Client: How does a binder cover an exposed helix of aromatic and aliphatic side chains while satisfying the acidic groups and backbone around it? That is the problem on this VapC family toxin, from a type II toxin-antitoxin system in Oscillospiraceae.

The target is: MKKVVFDTNVILNAAMGRDGSEMAQQLIQSVVDGEIAGTVTANSITDIHYIVKKRAGDEKARMVVYNVLALFDIAPVDGDACSMALNTDMSDYEDAVLAVCAAREGADYIATNDEGLIKAKGSPVTALRPGDVMKAIVDR

The starting nanobody is: QVQLVETGGGLVQPGGSLRLSCTASGFTFSDKHITWYRQAPGKQRELVAVILVPGDGTNYTDSVRGRFTISRDNTKNMVYLQMNSLKPEDTAVYYCNVKGAGSWGQGTQVTVSS

This is the structural model for those sequences.
Amino acid sequence: MKKVVFDTNVILNAAMGRDGSEMAQQLIQSVVDGEIAGTVTANSITDIHYIVKKRAGDEKARMVVYNVLALFDIAPVDGDACSMALNTDMSDYEDAVLAVCAAREGADYIATNDEGLIKAKGSPVTALRPGDVMKAIVDR
Amino acid sequence: QVQLVETGGGLVQPGGSLRLSCTASGFTFSDKHITWYRQAPGKQRELVAVILVPGDGTNYTDSVRGRFTISRDNTKNMVYLQMNSLKPEDTAVYYCNVKGAGSWGQGTQVTVSS
């Protein structure tokens, strides 16, 4: 079973139903169906709650957090992850923390819409757009 | 190996009630997040209700909120979905699941029809 770490922006894209969310929703459906193992980092949970609450209110934010906690594994973000992130060649510290956490979880891919993370040098885990993750899972 | 068995489905008129049950072998529900899903013909499987650990907090998809109740009986190692005020759009096969189960049960058919 492939393991995929989901960047905050993919969860938000799917949950908010914006244009271009179809691939994110399909990839998350693969988690729902048990075809892949999905993981989010613990700090992503707080970011998701904050952003969804601000845009769509507390009830929606709580629903999204409940669903993420039920469907996804939660990767810890601890002091070791923060320290290891400084030892990568990645220029964006937040992305480095995510990538280190993904590596520790044994993730095959990071799903993200962030071009900077997709093109980042020195990431220990390949980052792809949701549609490209879907293709990579099928082609295995 | 984890196996999940859903029971309690049936044919019911709009406004009626059903109680679904979920049993499992190979693990204990009491330390797991439990989810009910449903799948209508031609549709993707969708999350309906969750109960989380610790604390047994519950939540529901918008279309069932206030009508469905997820609960757990740890002494019987069972999870339930009480469905009230059923509507034709609730017609689906219902499944329970947990992360790491590795497979789906057969589900239980719920049909809401006049």
């Amino acid at each position: 079973m492939k393991k995929v770490v989901f960047d905050t922006n993919v969860i938000l894209n799917a949950a908010m139903g914006r244009d271009g969310s179809e691939m994110a929703q399909q990839l998350i459906q693969s988690v729902v169906d048990g075809e892949i193992a999905g993981t989010v980092t613990a700090n992503s949970i707080t970011d998701i709650h904050y952003i969804v609450k601000k845009r769509a209110g507390d009830e929606k934010a709580r629903m999204v957090v409940y669903n993420v906690l039920a469907l996804f594994d939660i990767a810890p973000v601890d002091g070791d992850a923060c320290s290891m992130a400084l030892n990568t060649d990645m220029s964006d510290y937040e992305d480095a923390v995510l990538a280190v956490c993904a590596a520790r979880e044994g993730a095959d891919y990071i799903a993200t819409n962030d071009e900077g993370l997709i093109k980042a040098k020195g990431s220990p885990v390949t980052a792809l757009r949701p549609g490209d993750v879907m293709k990579a899972i099928v082609d295995r | 190996q984890v196996q999940l068995v859903e029971t309690g489905g049936g044919l019911v008129q709009p406004g009626g009630s059903l109680r679904l049950s979920c049993t499992a072998s190979g693990f204990t529900f009491s330390d797991k997040h439990i989810t009910w899903y449903r799948q209508a013909p031609g549709k993707q499987r969708e999350l309906v209700a969750v109960i989380l650990v610790p604390g047994d907090g519950t939540n529901y998809t918008d279309s069932v909120r206030g009508r469905f109740t997820i609960s757990r009986d740890n002494t019987k190692n069972m999870v339930y979905l009480q469905m009230n005020s059923l509507k034709p759009e609730d017609t689906a096969v219902y499944y329970c699941n947990v992360k790491g189960a590795g497979s789906w049960g057969q589900g239980t058919q719920v049909t809401v029809s006049s």

Consultant: Every structure and binding outcome here comes from computation, and none from measurement. Numbering runs sequentially along each chain, with no antibody scheme.

Client: The first step is T35P in CDR1, where threonine only grazes the target's Ala70. Is predicted binding tighter or looser?

Consultant: Tighter, so this becomes the current lead. Proline also just grazes Ala70, while the binder's Lys99 gains a hydrogen bond to the target's Phe72 backbone and stops packing against its Asp73. Proline may favor a useful backbone shape, though its own contacts don't explain the gain.

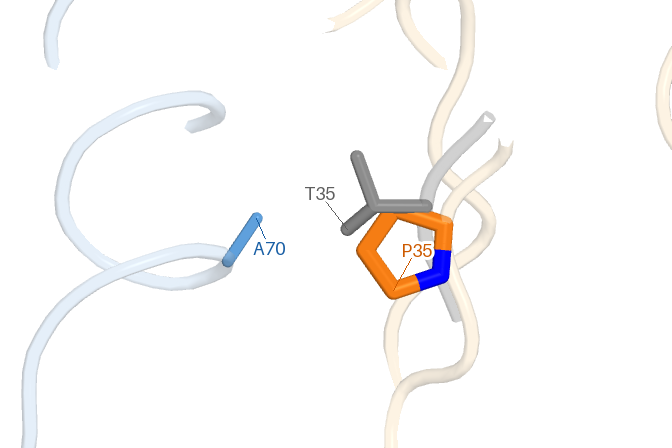
T35P beside the target's Ala70, with the old side chain gray, the new one orange and target residues blue. Dashes in these pictures mark polar contacts in a single prediction; only those that persist from model to model count as bonds in the text.

Client: The binder's Gly100, in CDR3, has no steady contact. What's the computed outcome of G100N?

Consultant: An improvement, and it is carried forward. Asn100 hydrogen bonds to the target's Asp73, although the binder's Lys99 leaves the target's Leu71. An amide donor suits a carboxylate, which probably explains the benefit.

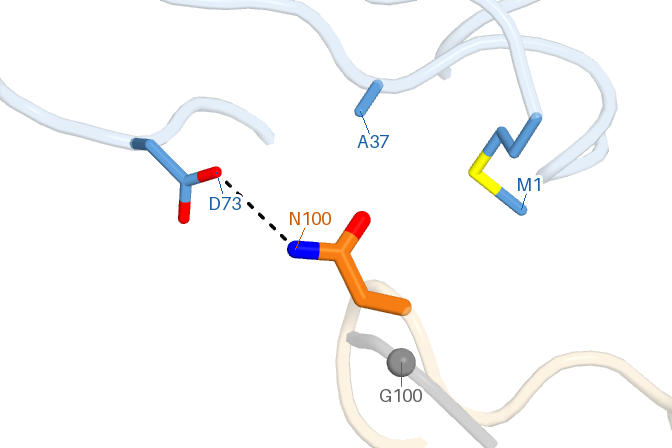
G100N with the target's Met1, Ala37 and Asp73.

Client: Gly57 in CDR2 brushes the target's Tyr66. Is G57T good or bad for modelled binding?

Consultant: Bad, so glycine stays. Threonine rests against Tyr66, but the binder's Val50 loses that ring, its His33 comes off the target's Ala70, and its Arg65 loses a salt bridge to the target's Glu59. The added side chain may disturb how the loop sits.

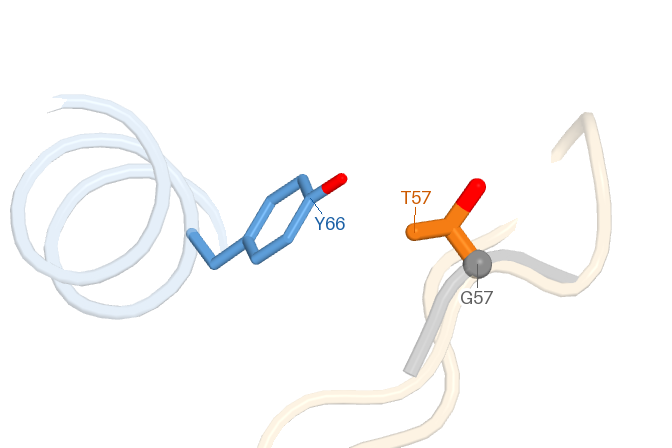
G57T with the target's Tyr66.

Client: How would you characterise G57V, at that same glycine near Tyr66?

Consultant: Greatly impaired binding is predicted. Valine meets the target's Tyr66, and the same contacts disappear as with threonine, while the binder's Asn59 gains a hydrogen bond to the target's Asn67. Both substitutions branch close to the backbone, which this loop may accommodate poorly.

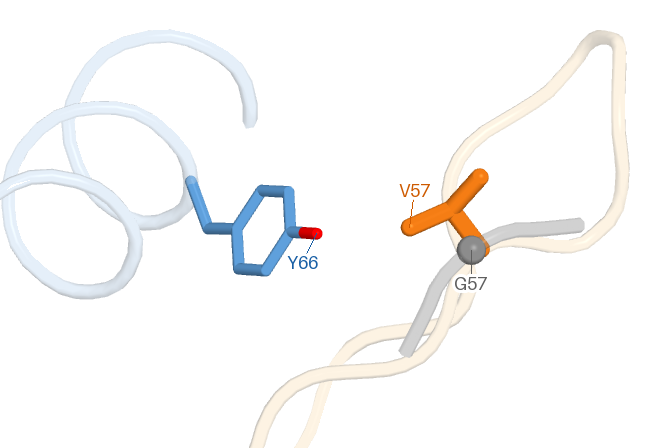
G57V with the target's Tyr66.

Client: N100P replaces the asparagine bonded to the target's Asp73. Is the target expected to be held more firmly than by the current lead?

Consultant: No, less firmly. Proline makes no lasting contact, and the binder's His33 loses both its packing against the target's Ala70 and a hydrogen bond to the target's Leu69 backbone. Like glycine, proline has no side-chain donor for Asp73, which supports the value of the amide.

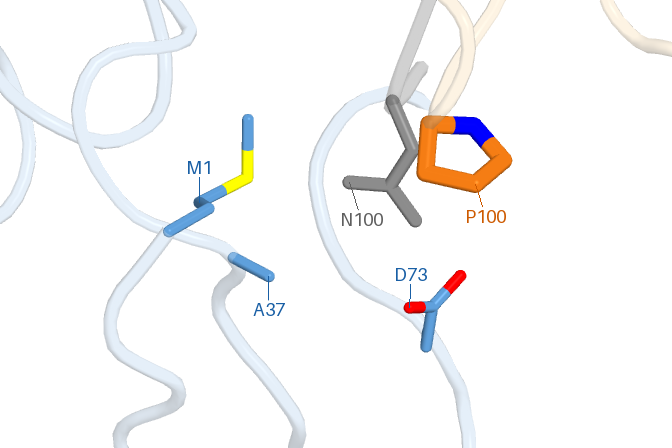
N100P with the target's Met1, Ala37 and Asp73.

Client: Thr58 in CDR2 hardly reaches the target's Tyr66. Tighter or looser after T58V?

Consultant: Neither, really, in the prediction, so the current lead stands. Valine is just as peripheral, suggesting that the threonine hydroxyl contributes little.

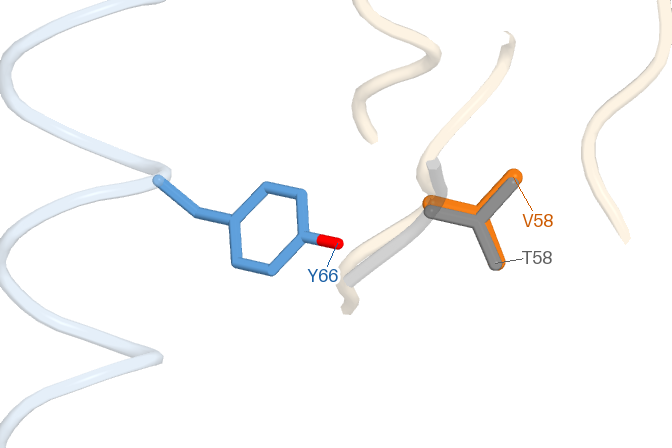
T58V with the target's Tyr66.

Client: What's the outcome of G57N, putting an amide where glycine skims the target's Tyr66?

Consultant: A reduction in predicted binding. Asparagine lies against Tyr66 and the binder's Lys99 regains the target's Leu71, with nothing lost. The contacts don't explain the decline; perhaps the loop needs a backbone conformation that glycine adopts more easily.

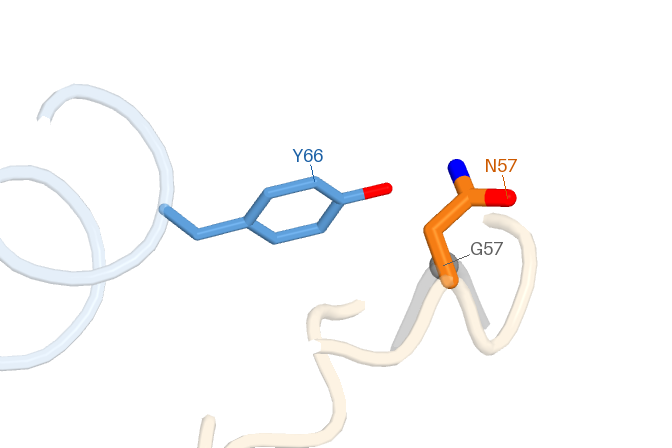
G57N with the target's Tyr66.

Client: Good or bad for binding: T58S, trimming the threonine at the fringe of the target's Tyr66?

Consultant: Neither, as modelled, and threonine stays. Serine keeps the same faint contact, so the methyl group seems as dispensable as the hydroxyl.

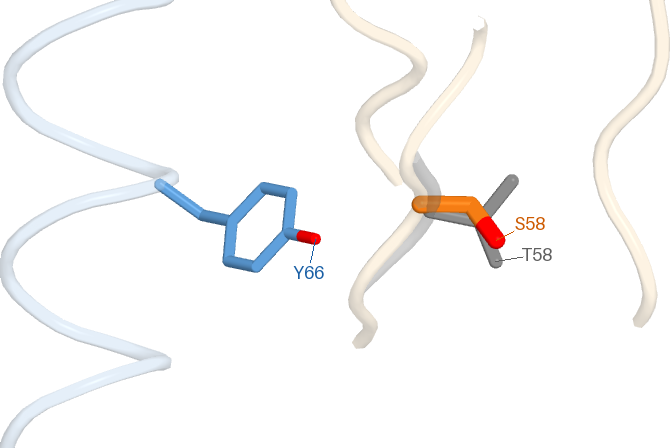
T58S with the target's Tyr66.

Client: Asn59 in CDR2 sits against the target's Tyr66. Characterise the outcome of N59V.

Consultant: Severely impaired binding is predicted. The complex has no reliably modelled arrangement, so there are no contacts to interpret. Valine's branching or its lack of polarity could be responsible, but that is conjecture.

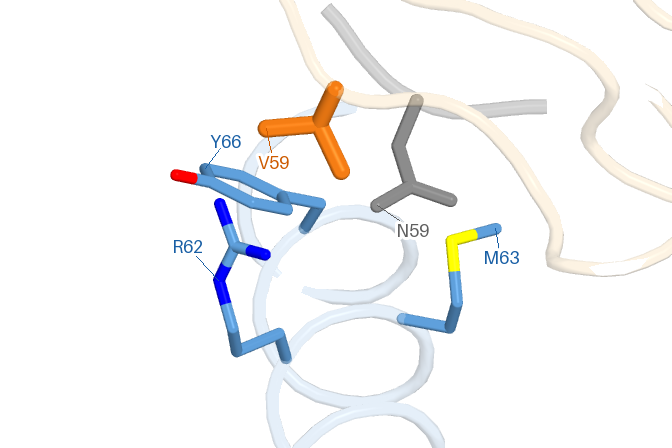
N59V with the target's Arg62, Met63 and Tyr66.

Client: Does N59W, replacing that same neighbor of Tyr66, hold the target more firmly than the current lead?

Consultant: No, far less firmly, by the prediction. Tryptophan covers the target's Met63 and Tyr66, but the binder's His33 and Tyr37 lose the target's Ala70 and Val32 respectively, and its Arg45 loses a backbone hydrogen bond to the target's Gln29. The bulky ring may shift the whole nanobody. Together with valine, it suggests that this position suits a compact polar residue.

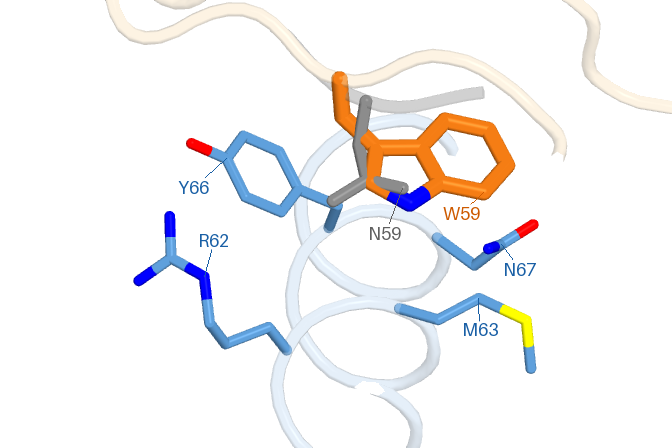
N59W with the target's Arg62, Met63, Tyr66 and Asn67.

Client: Leu52 in CDR2 nestles against the target's Tyr66, Leu69 and Ala70. Tighter or looser after L52F?

Consultant: Much looser, as computed. Phenylalanine touches the same residues, yet the binder's His33 and Val50 lose the target's Ala70 and Tyr66 respectively, and the salt bridge to the target's Glu59 breaks. The larger, rigid ring probably props neighboring surfaces apart.

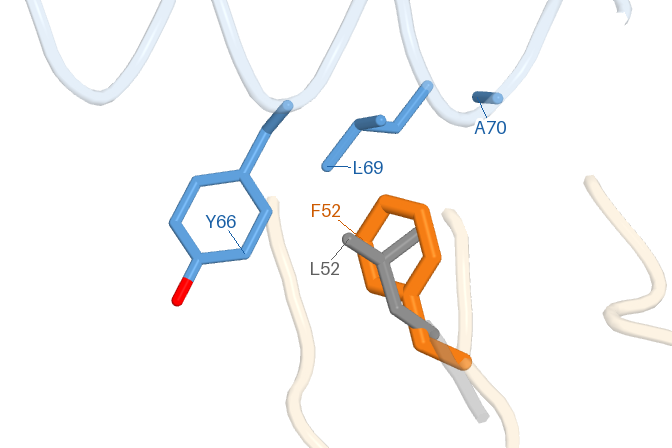
L52F with the target's Tyr66, Leu69 and Ala70.

Client: What comes of G57L, where glycine makes only glancing contact with the target's Tyr66?

Consultant: A reduction in expected affinity. Leucine leans on Tyr66 and, like asparagine, costs no contacts elsewhere. Threonine, valine, asparagine and leucine all reach the ring and all fare worse, so glycine's small size or backbone freedom is the likelier asset.

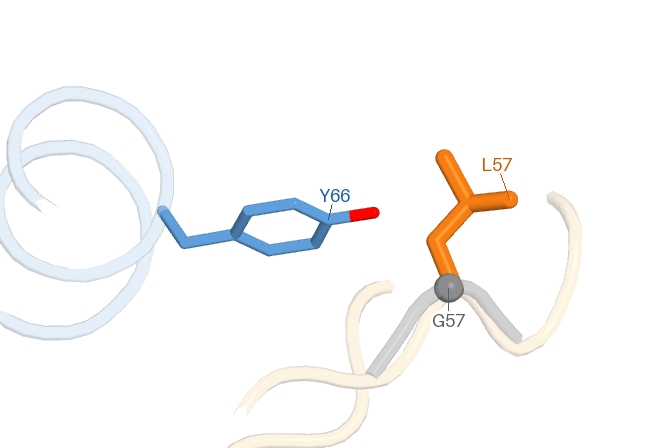
G57L with the target's Tyr66.

Client: His33 in CDR1 hydrogen bonds to the target's Leu69 backbone and rests against its Ala70. Is H33F good or bad?

Consultant: Very bad for predicted binding. Phenylalanine touches Leu69 but cannot make that bond. The binder's Lys99 takes up the Leu69 backbone instead and gives up its salt bridge to the target's Asp73; the bridge to the target's Glu59 goes too. Histidine's polar ring apparently helps keep other residues with their partners.

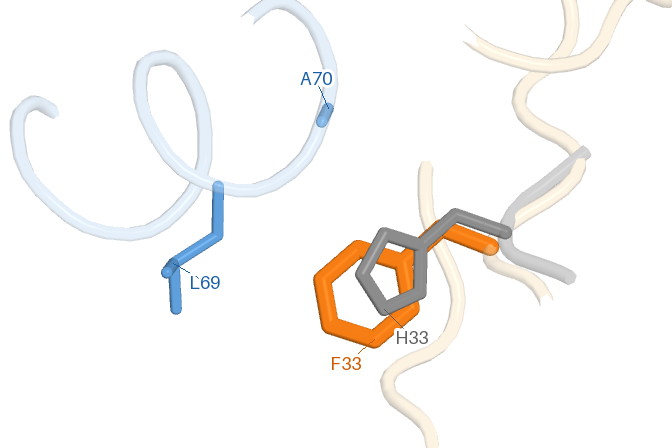
H33F with the target's Leu69 and Ala70.

Client: Ala101 in CDR3 has no stable target contact. How would you characterise A101N?

Consultant: Improved binding is predicted, making this the current lead. Asn101 only brushes the target's Asp33 and Gly34, but the binder's Asn100 now meets the target's Ala37, and its Lys99 returns to the target's Leu71. A better seated CDR3 may outweigh a new drawback, the binder's Asp62 lying near the target's similarly charged Glu59.

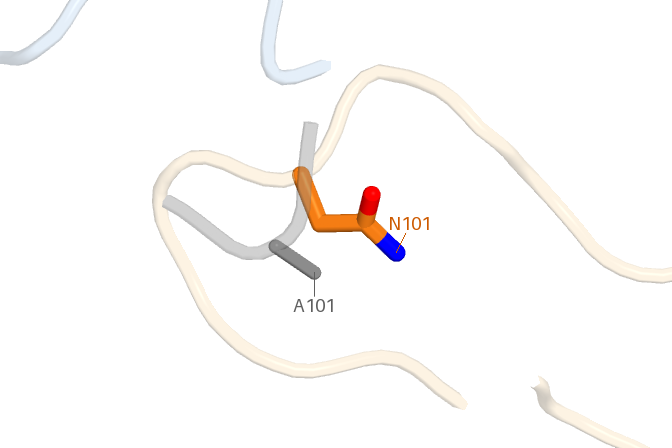
A101N, with no target residue close enough to be drawn.

Client: L52N makes the leucine against the target's Tyr66, Leu69 and Ala70 polar. Is the modelled hold firmer than the current lead's?

Consultant: No, less firm, so leucine stays. Asn52 has no steady contact and the binder's Val50 loses Tyr66, although its Asn59 gains hydrogen bonds to the target's Asn67 and Met63 backbone. Taken with phenylalanine, this suggests that the patch needs both hydrophobic character and moderate size.

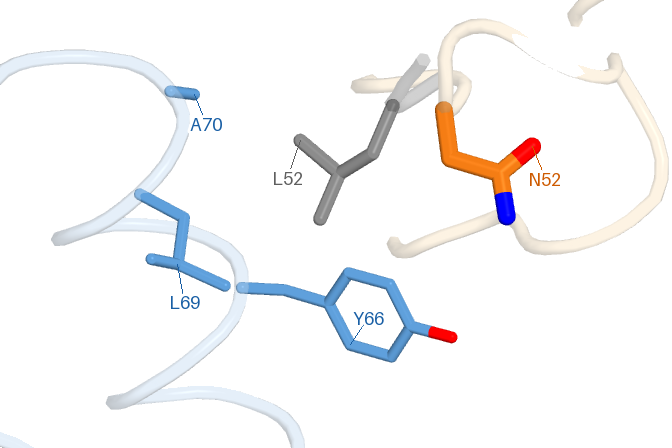
L52N with the target's Tyr66, Leu69 and Ala70.

Client: Which design comes out best overall?

Consultant: The one carrying T35P, G100N and A101N. It is predicted to bind far better than the start, with a confidently modelled interface.

Its sequence is: QVQLVETGGGLVQPGGSLRLSCTASGFTFSDKHIPWYRQAPGKQRELVAVILVPGDGTNYTDSVRGRFTISRDNTKNMVYLQMNSLKPEDTAVYYCNVKNNGSWGQGTQVTVSS

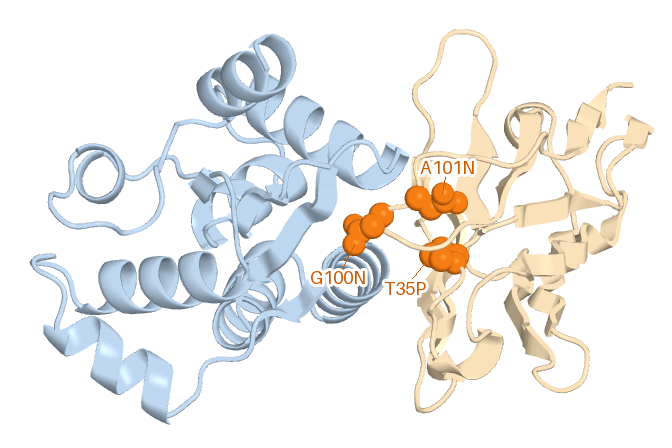
The whole final complex, with the target pale blue, the binder pale orange and side chains that differ from the start as orange spheres.

Client: So what does this target want from a binder?

Consultant: The predictions favor moderately sized nonpolar cover for the target's Tyr66, Leu69, Ala70 and Leu71, supplied by the binder's Leu52, Val50, Leu47 and Tyr37. Of those, only Leu52 is probed by substitution. Beside them, they favor a hydrogen-bonding ring at binder position 33, a compact amide at 59, proline at 35 and glycine at 57, while 58 tolerates small changes.

Around the rim, they favor polar partners. The binder's Lys99 and Asn100 engage the target's Asp73, and its Arg65 pairs with the target's Glu59. Its Gly102 and Trp104 bond to the target backbone at Gly34 and Asp33, and asparagine at binder position 101 seems to help indirectly.

They disfavor side chains at 57, aromatic bulk at 52 or 59, a polar residue at 52, and removing the polar groups at 33, 59 or 100. Extra contact with the target's Tyr66 is not enough to improve predicted binding; preserving the surrounding fit appears to matter more.